An arginine, long and positively charged, stands near the end of an alanine-rich helix in an Fe-S oxidoreductase from Leucobacter. That protein is our target, and the binder is an antibody Fv.

The target sequence: MQLGTRWRVGQPPHASVPGALLPLIAAAERQHPEASAWTLTWLEGRPRCALDDLLLVTLDGTESLRASADAPDEDDDDWLS

The starting Fv: VH: QVQLVQSGAEVKKPGSSVKVSCKASGGSIRKEIISWVRQAPGQGLEWMGWILLIAGLTNYAQKFQGRVIITADESSNTAYMELNSLKSEDTAVYYCAKETPVYLSVPGPGWAWYIDIWGQGTMVTVSS VL: DIVLTQTPLSLPVSLGDQASISCRSSQSLVYNGSNNYLHWYLQKPGQSPKLLIYKVSNLASGVPDRFSGSGSGTDFTLKISRVEAEDLGVYFCSQSQQNPELTFGAGTKLELK

The predicted pose of the binder on its target:
């Protein structure tokens, strides 16, 4: 099932990306030249553009995915058991 | 139209710091890409870094990483550039500027970045 | 660090002259197979700089066609076919190829003889 759309860094953003996100997308690519791809998804009608696992761009701004991901409890290896 | 007005000229001693302000009018700084560019006498312009306040993004030129801090304050509609550990080579006119990215397919695909609006410049002189 | 060297630093002209300004890059401005990201700005006396030409040869909106840009690799040229009084000021080249870094030339002052 395709709920999102992908495009590579350096290629035109997909046509369905709202124009208001374009400056944020451009700034994120400028900040992360090593990144490879974007994924557009929609949550409750709101667009969400993820740059790899690094950043999430929304109409409200940009959020680091590495810093904003809830870190699992590092002594929580019982997930494996 | 956004206009950028900078703080006045400064004279600094080596080893000190300077903080130049850039007040926007005619629009909110929150959604603008504000960059800082300097020009040493007889030299080219050097891009120092940028901030996009709404996104919480900053980026610094490699040459200035560890010495430059770029911030912005939405309530005063002002961006700031602080340069630490000043040397005589830091003597320059410092500009704040608004950048606009645009996607171009011609002559080839990619982002082009251009500076739309410049502040008037702030002379910083570093001498004993 | 990419250095852009502009020549001449000062260019005295009479109105109606042709003018030619050079910008030389210390490194090739071809990135990832894309064309050069070399831009030109004009700062008129008492005004902020404005974009004239982007990506070597594309005129910005509202720029008269007496302006043209050319070049590739390391050598770039801005030309004015017939200088008018409103063209006087300082011309800067810039590059935007190497993210996140931008680089600018020292400027060329176009002034009346």
């Amino acid at each position: 099932m395709q709920l999102g759309t992908r495009w590579r860094v350096g290629q035109p953003p997909h046509a369905s990306v709202p124009g208001a996100l374009l400056p944020l997308i451009a700034a994120a690519e400028r900040q992360h030249p090593e990144a490879s791809a974007w994924t557009l998804t929609w949550l409750e009608g709101r667009p969400r553009c993820a740059l790899d696992d690094l950043l999430l761009v929304t109409l409200d701004g940009t959020e680091s995915l590495r810093a904003s991901a809830d870190a699992p409890d590092e002594d929580d290896d019982d997930w494996l058991s | 139209q956004v206009q950028l007005v900078q703080s006045g000229a400064e004279v600094k001693k080596p080893g000190s710091s300077v903080k130049v302000s850039c007040k926007a009018s005619g629009g909110s700084i929150r959604k603008e890409i504000i960059s800082w560019v300097r020009q040493a006498p007889g030299q080219g312009l050097e891009w120092m870094g940028w901030i996009l306040l709404i996104a919480g993004l900053t980026n610094y030129a490699q040459k200035f990483q560890g010495r430059v801090i770029i911030t912005a304050d939405e309530s005063s509609n002002t961006a700031y550039m602080e340069l630490n550990s000043l040397k005589s080579e830091d003597t320059a006119v410092y500009y704040c500027a608004k950048e606009t990215p645009v996607y171009l397919s011609v002559p080839g695909p990619g982002w082009a970045w251009y500076i739309d609006i410049w502040g008037q410049g702030t002379m910083v002189t570093v001498s004993s | 660090d990419i250095v852009l060297t502009q020549t001449p630093l000062s260019l005295p002209v009479s109105l109606g002259d042709q003018a030619s300004i050079s910008c030389r890059s210390s490194q090739s401005l071809v990135y990832n197979g894309s064309n050069n990201y070399l831009h030109w700005y004009l700062q008129k006396p008492g005004q902020s700089p404005k974009l004239l030409i982007y990506k070597v040869s594309n005129l910005a909106s509202g720029v008269p066609d007496r302006f043209s840009g050319s070049g590739s690799g390391t050598d770039f040229t801005l030309k004015i076919s017939r200088v008018e009084a409103e063209d006087l000021g300082v011309y800067f080249c810039s590059q935007s190829q190497q993210n996140p870094e931008l680089t600018f030339g020292a400027g060329t002052k176009l002034e009346l003889k």

Every structure and binding outcome here is computed, and none is measured. H: and L: mark the heavy and light chains, each numbered sequentially, and residues without a prefix belong to the target. Each trial changes the template, meaning the best design so far. The starting Fv has no reliably predicted position on the target.

Problem: Which way does predicted affinity move with H:W50V + H:Y103F?

Solution: Upward, and this becomes the template. The Fv now settles into a defined pose, with H:F103 in CDR-H3 against the target's G10–P13 loop, while H:V50 in CDR-H2 makes no lasting contact. A ring without a hydroxyl may suit that proline-rich loop, but this trial cannot separate the two changes.

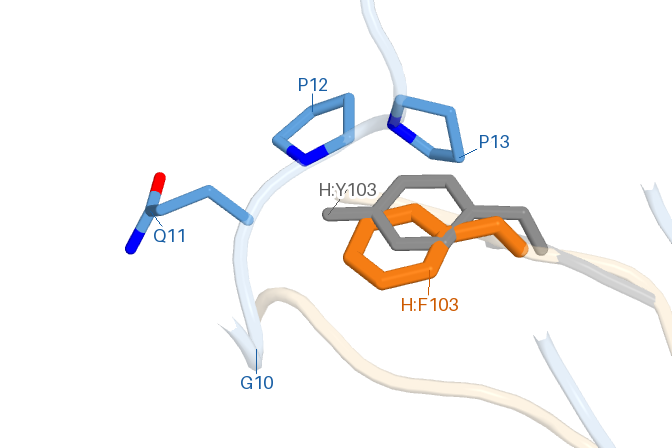
H:Y103F beside G10, Q11, P12 and P13, with the old side chain gray, the new one orange and target residues blue. Here and below, any dashes link polar atoms that lie close in one sampled model; the text follows the consensus of the predictions, so the two can differ.

Problem: Could H:P109M + L:E101T cost the binder some of its grip?

Solution: No, the modelled grip stays about the same, and the template stands. H:P109 only grazes G10 and Q11, and methionine grazes just G10. L:E101 brushes R30, a touch that threonine loses. Such marginal contacts seem to contribute little.

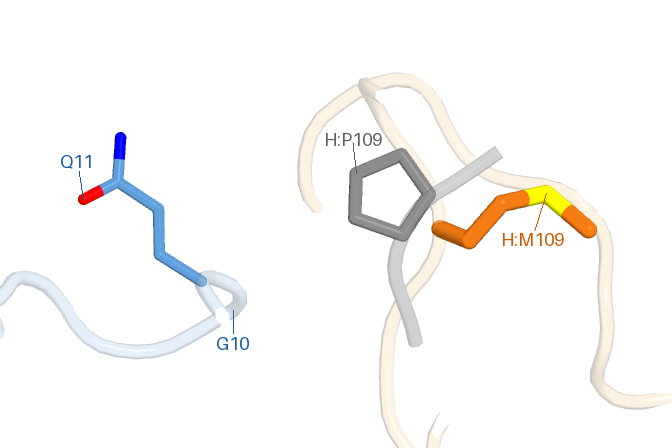
H:P109M beside G10 and Q11.

Problem: Does H:I33L + H:I54Y + H:P101K + L:L102I weaken binding?

Solution: Yes, predicted binding falls sharply, and the set is dropped. In the template, H:I54 rests against L24, D60 and G61, and H:P101 against P23 and A26, while H:I33 skims P23 and L:L102 skims R30. The variant cannot be placed reliably. Tyrosine may crowd its neighbors, or lysine may put charge on a nonpolar patch, but no single change can be blamed.

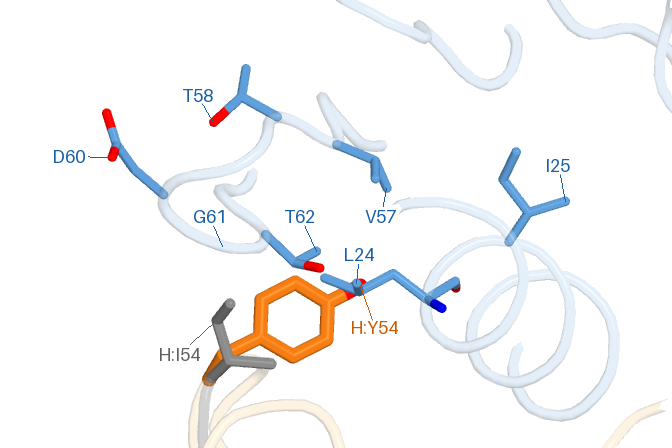
H:I54Y overlaid on the template's pose, near target residues including L24, D60 and G61.

Problem: Does H:L57F impair binding to the target?

Solution: No, it improves predicted binding and joins the template. Leucine at this CDR-H2 position reaches only Q31, whereas phenylalanine covers A27, R30 and Q31. Covering more of the helix apparently outweighs a lost hydrogen bond from L:N99 to the backbone of R30.

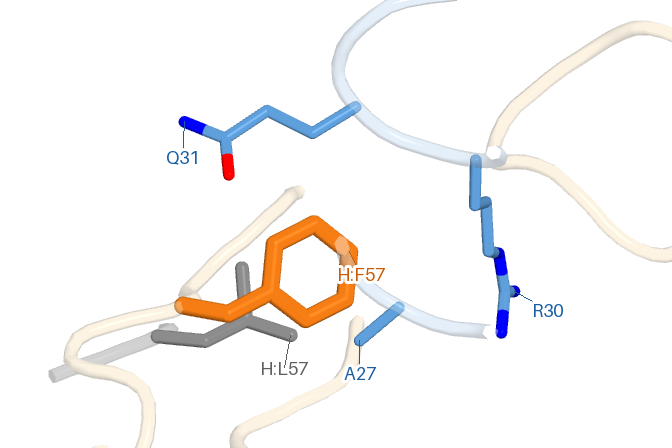
H:L57F beside A27, R30 and Q31.

Problem: Where does affinity go with H:F57L + H:E99Y?

Solution: Far downward in the prediction, so neither change is kept. The pair removes the ring lying across A27, R30 and Q31, along with the CDR-H3 glutamate that forms a salt bridge with R30. No dependable pose remains, and either loss could contribute.

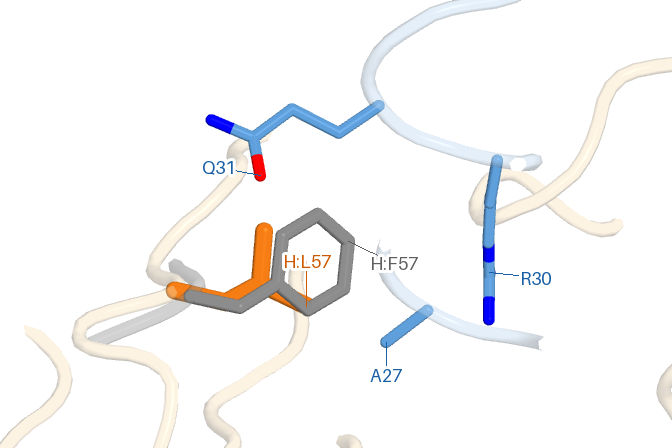
H:F57L overlaid on the template's pose, with A27, R30 and Q31.

Problem: Could H:R30L loosen the binder's hold?

Solution: No, the expected hold is much as before, and the template keeps its arginine. This CDR-H1 residue donates a hydrogen bond to the backbone of D60, while leucine makes no stable contact. The bond appears dispensable, perhaps because water can replace it.

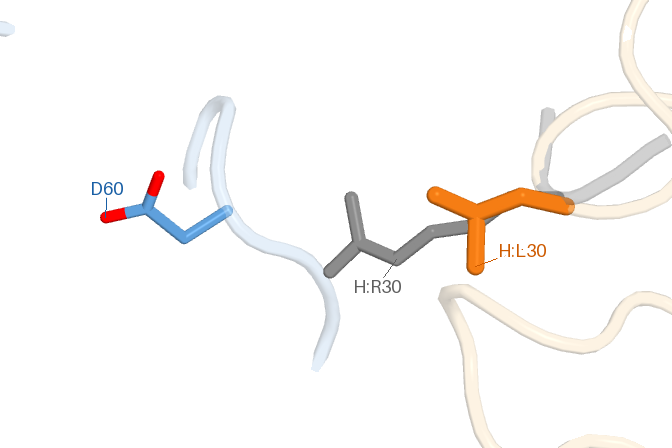
H:R30L beside D60.

Problem: Does H:F57M weaken binding?

Solution: No, computed binding looks unaffected, and H:F57 stays. Methionine keeps A27 and Q31 but lets go of R30. Elsewhere, L:N99 regains its bond to the R30 backbone, and H:W111 leaves E29. A flexible nonpolar chain seems able to stand in for the ring, perhaps because it reaches A27 where leucine does not.

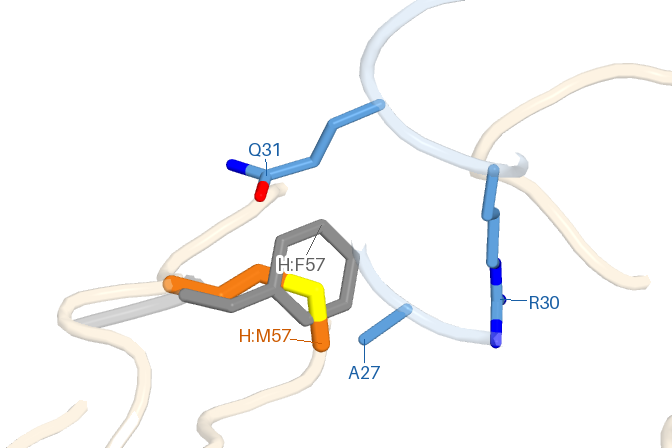
H:F57M beside A27, R30 and Q31.

Problem: Is binding impaired by H:E99L?

Solution: Yes, predicted binding is severely impaired, and the change is discarded. Leucine cannot form the salt bridge with R30, and the Fv no longer has a clear docking position. With nothing else changed, this suggests that the charge pair anchors the interface.

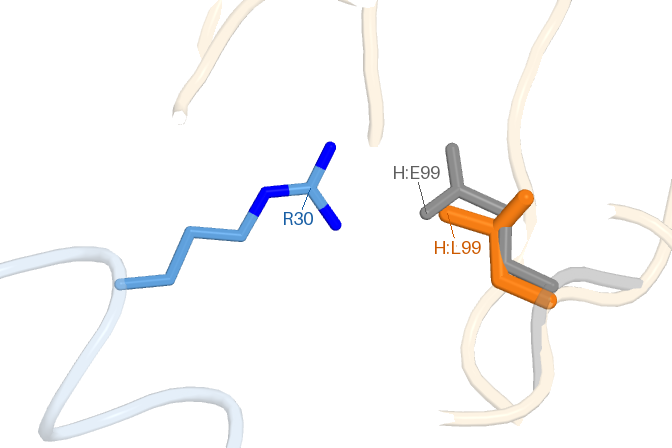
H:E99L overlaid on the template's pose, with the target's R30.

Problem: In which direction does H:V50W move affinity?

Solution: Strongly upward in the model, so the original tryptophan returns to the template. Valine hardly reaches R30, whereas the broad indole lies against both A27 and R30, probably filling space that valine leaves empty. H:A55 gains packing and a backbone hydrogen bond with T62, and H:F57 trades R30 for A28, while H:I54 loses L24 and H:W111 loses E29. In hindsight, the first trial's gain likely comes from H:Y103F.

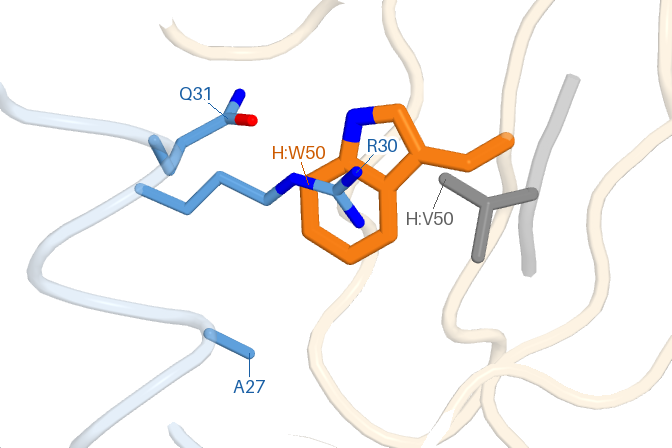
H:V50W beside A27, R30 and Q31.

Problem: Could H:P101F + L:P100S cost the binder some grip?

Solution: Yes, the predicted grip loosens, and both prolines stay. H:F101 meets P23 and A26 as proline does. In CDR-L3, however, L:P100 nestles against R30 and hydrogen-bonds to it through the backbone, and serine does neither. H:A55 also loses its packing with T62. The loss at R30 is a plausible cause, though the changes are not tested separately.

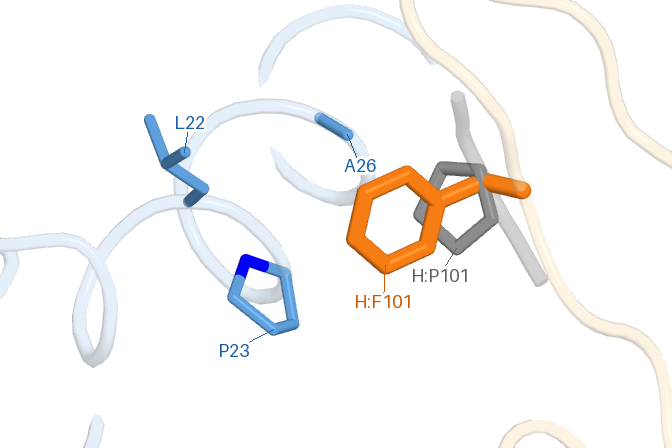
H:P101F beside L22, P23 and A26.

Problem: Does H:P101A make binding weaker?

Solution: Yes, much weaker by prediction, so the template is unchanged. Proline sits against P23 and A26, while alanine merely brushes A26, and H:A55 again loses its packing with T62. Alanine is probably too small for this nonpolar patch, and it may also leave CDR-H3 floppier.

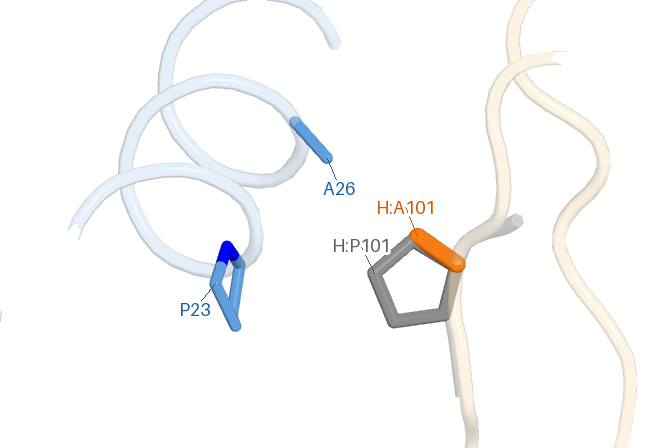
H:P101A beside P23 and A26.

Problem: Does L:Y31K impair binding to the target?

Solution: No, modelled binding is left intact, and the change is not adopted here. Neither tyrosine nor lysine at this CDR-L1 position stays in touch with the target, which probably explains why swapping a ring for a charge matters so little.

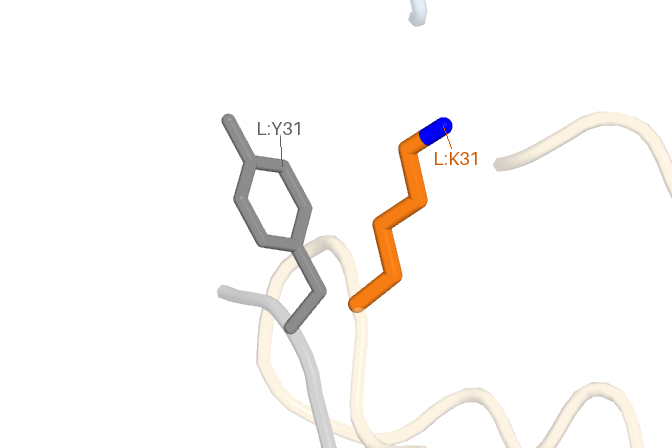
L:Y31K, with no target residue near enough to draw.

Problem: Which way does affinity shift with H:L52F + H:T100S + L:Y31K + L:L102F?

Solution: Predicted affinity rises, and all four enter the template. In CDR-H2, H:L52 only skims L24 and A27, while phenylalanine presses against both and adds P23. H:S100 and L:K31 make no persistent contact, like the residues they replace, and L:F102 grazes R30 as leucine does. Some packing disappears: H:I54 with G61, H:A55 with T62, and H:P101 with P23. Better nonpolar coverage by H:F52 is a reasonable explanation, but the gain belongs to the set.

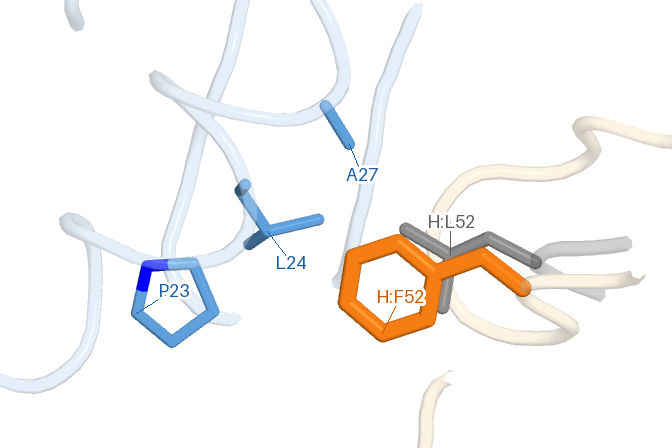
H:L52F beside P23, L24 and A27.

Problem: Could H:F57T loosen the grip on the target?

Solution: Yes, the computed grip loosens greatly, and phenylalanine stays. Its ring now spans A27, A28, Q31 and the target's strand residue L55, of which threonine keeps only Q31. The H:A55 hydrogen bond to T62 also goes. H:P101 recovers P23 and L:N99 its bond to the R30 backbone, but these apparently cannot make up for a short, polar side chain on a largely nonpolar surface.

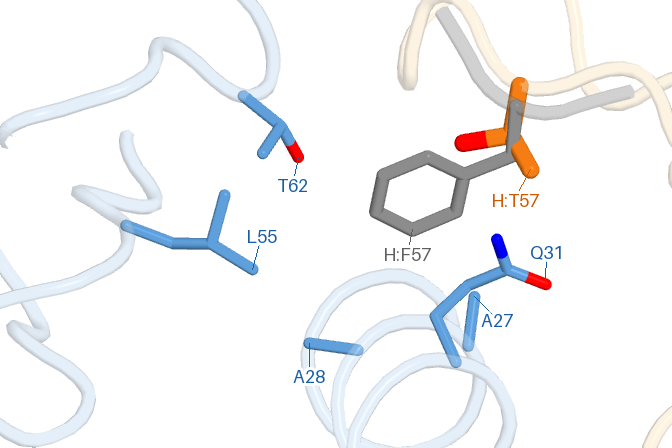
H:F57T beside A27, A28, Q31, L55 and T62.

Problem: Does H:A112I + L:Q98R weaken binding?

Solution: No, predicted binding is about level, and the template stands. These positions lie in CDR-H3 and CDR-L3, yet neither engages the target before or after. The added bulk and charge seem to have no target surface to act on.

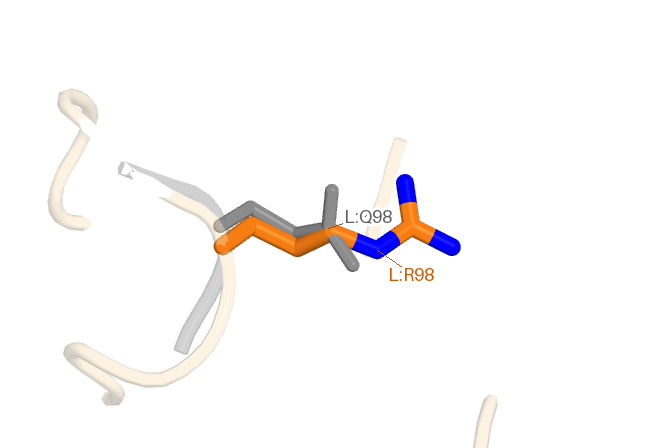
L:Q98R, with no target residue close enough to show.

Problem: Is binding to the target impaired by H:L53Q?

Solution: No, binding is expected to stay much the same, and leucine is retained. Although its CDR-H2 neighbors H:F52 and H:I54 both meet the target, neither leucine nor glutamine here does so consistently. The side chain probably points away from the interface.

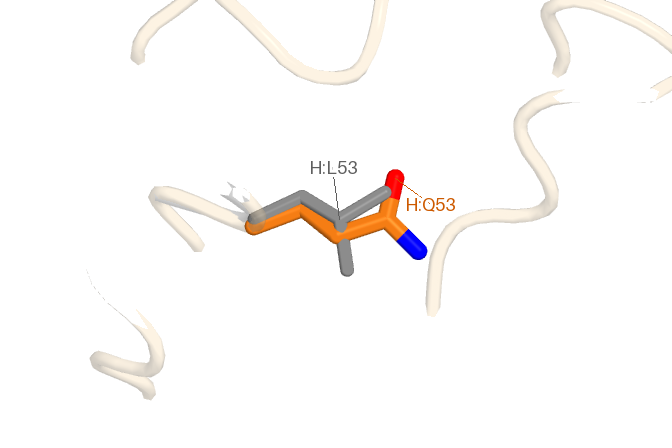
H:L53Q, with no target residue in drawing range.

Problem: Where does affinity move with H:A112I alone?

Solution: Essentially nowhere in the prediction, so alanine stays. Isoleucine again finds no steady partner on the target. H:I54 regains contact with G61, without an evident benefit.

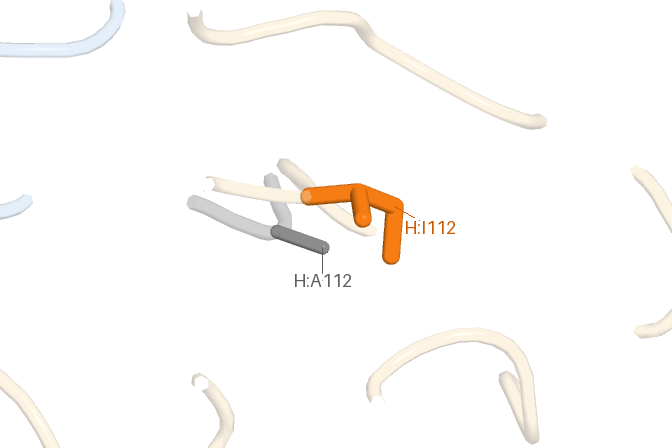
H:A112I, with no target residue near enough to appear.

Problem: Could H:F52T cost the binder some of its hold?

Solution: Yes, the predicted hold weakens drastically, and the change is dropped. Phenylalanine covers P23, L24 and A27, and threonine maintains none of these contacts. Together with leucine's faint touch, this suggests that the patch calls for a large nonpolar side chain.

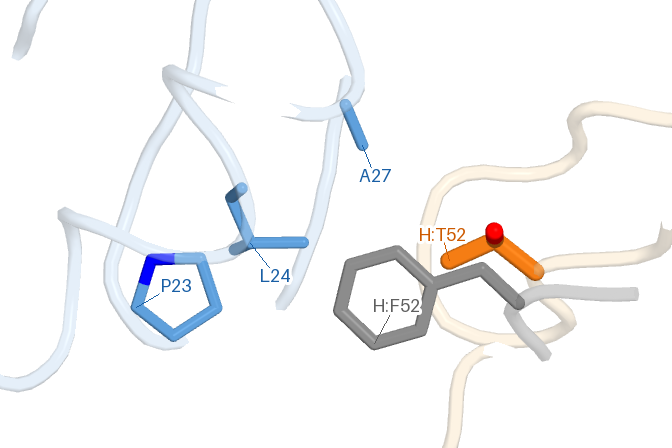
H:F52T beside P23, L24 and A27.

The best design is the template formed by H:L52F + H:T100S + L:Y31K + L:L102F, which also carries H:L57F and H:Y103F and has H:W50 restored. Its interface is modelled with confidence, and it is predicted to bind far better than the start.

Its sequence: VH: QVQLVQSGAEVKKPGSSVKVSCKASGGSIRKEIISWVRQAPGQGLEWMGWIFLIAGFTNYAQKFQGRVIITADESSNTAYMELNSLKSEDTAVYYCAKESPVFLSVPGPGWAWYIDIWGQGTMVTVSS VL: DIVLTQTPLSLPVSLGDQASISCRSSQSLVKNGSNNYLHWYLQKPGQSPKLLIYKVSNLASGVPDRFSGSGSGTDFTLKISRVEAEDLGVYFCSQSQQNPEFTFGAGTKLELK

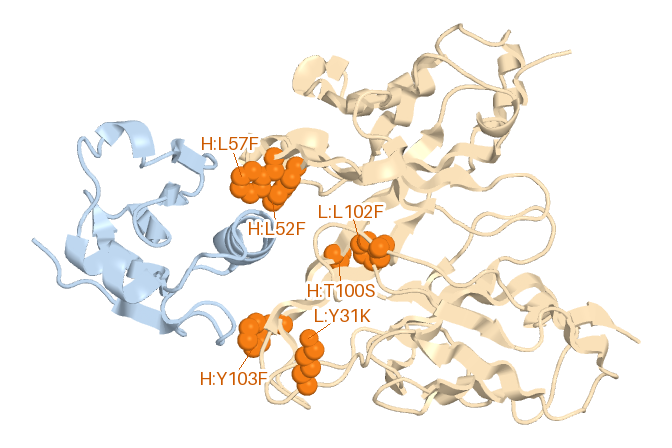
The final complex, with the target pale blue, the binder pale orange and side chains that differ from the start as orange spheres.

What does this target want from a binder? The predictions favor surrounding its R30: a negative charge at H:E99 for the salt bridge, broad rings at H:W50 and H:W113, and L:N99 and L:P100 alongside, the proline adding a backbone hydrogen bond.

Along the nonpolar helix face from P23 to A28, they favor large hydrophobic side chains in CDR-H2, namely H:W50, H:F52 and H:F57, with methionine a workable substitute for H:F57 in an earlier template. Proline is the preferred residue at H:P101, against A26. At the edges, H:F103 covers the G10–P13 loop, H:W111 bridges P13, L22 and A26, and the backbone of H:A55 bonds to T62.

Changes at positions with little or no contact offer little predicted gain on their own. The things to avoid are removing the charge at H:E99, replacing H:P101 and L:P100 together, and shrinking H:W50, H:F52, H:F57 or H:P101 until they fall short of the helix's nonpolar face.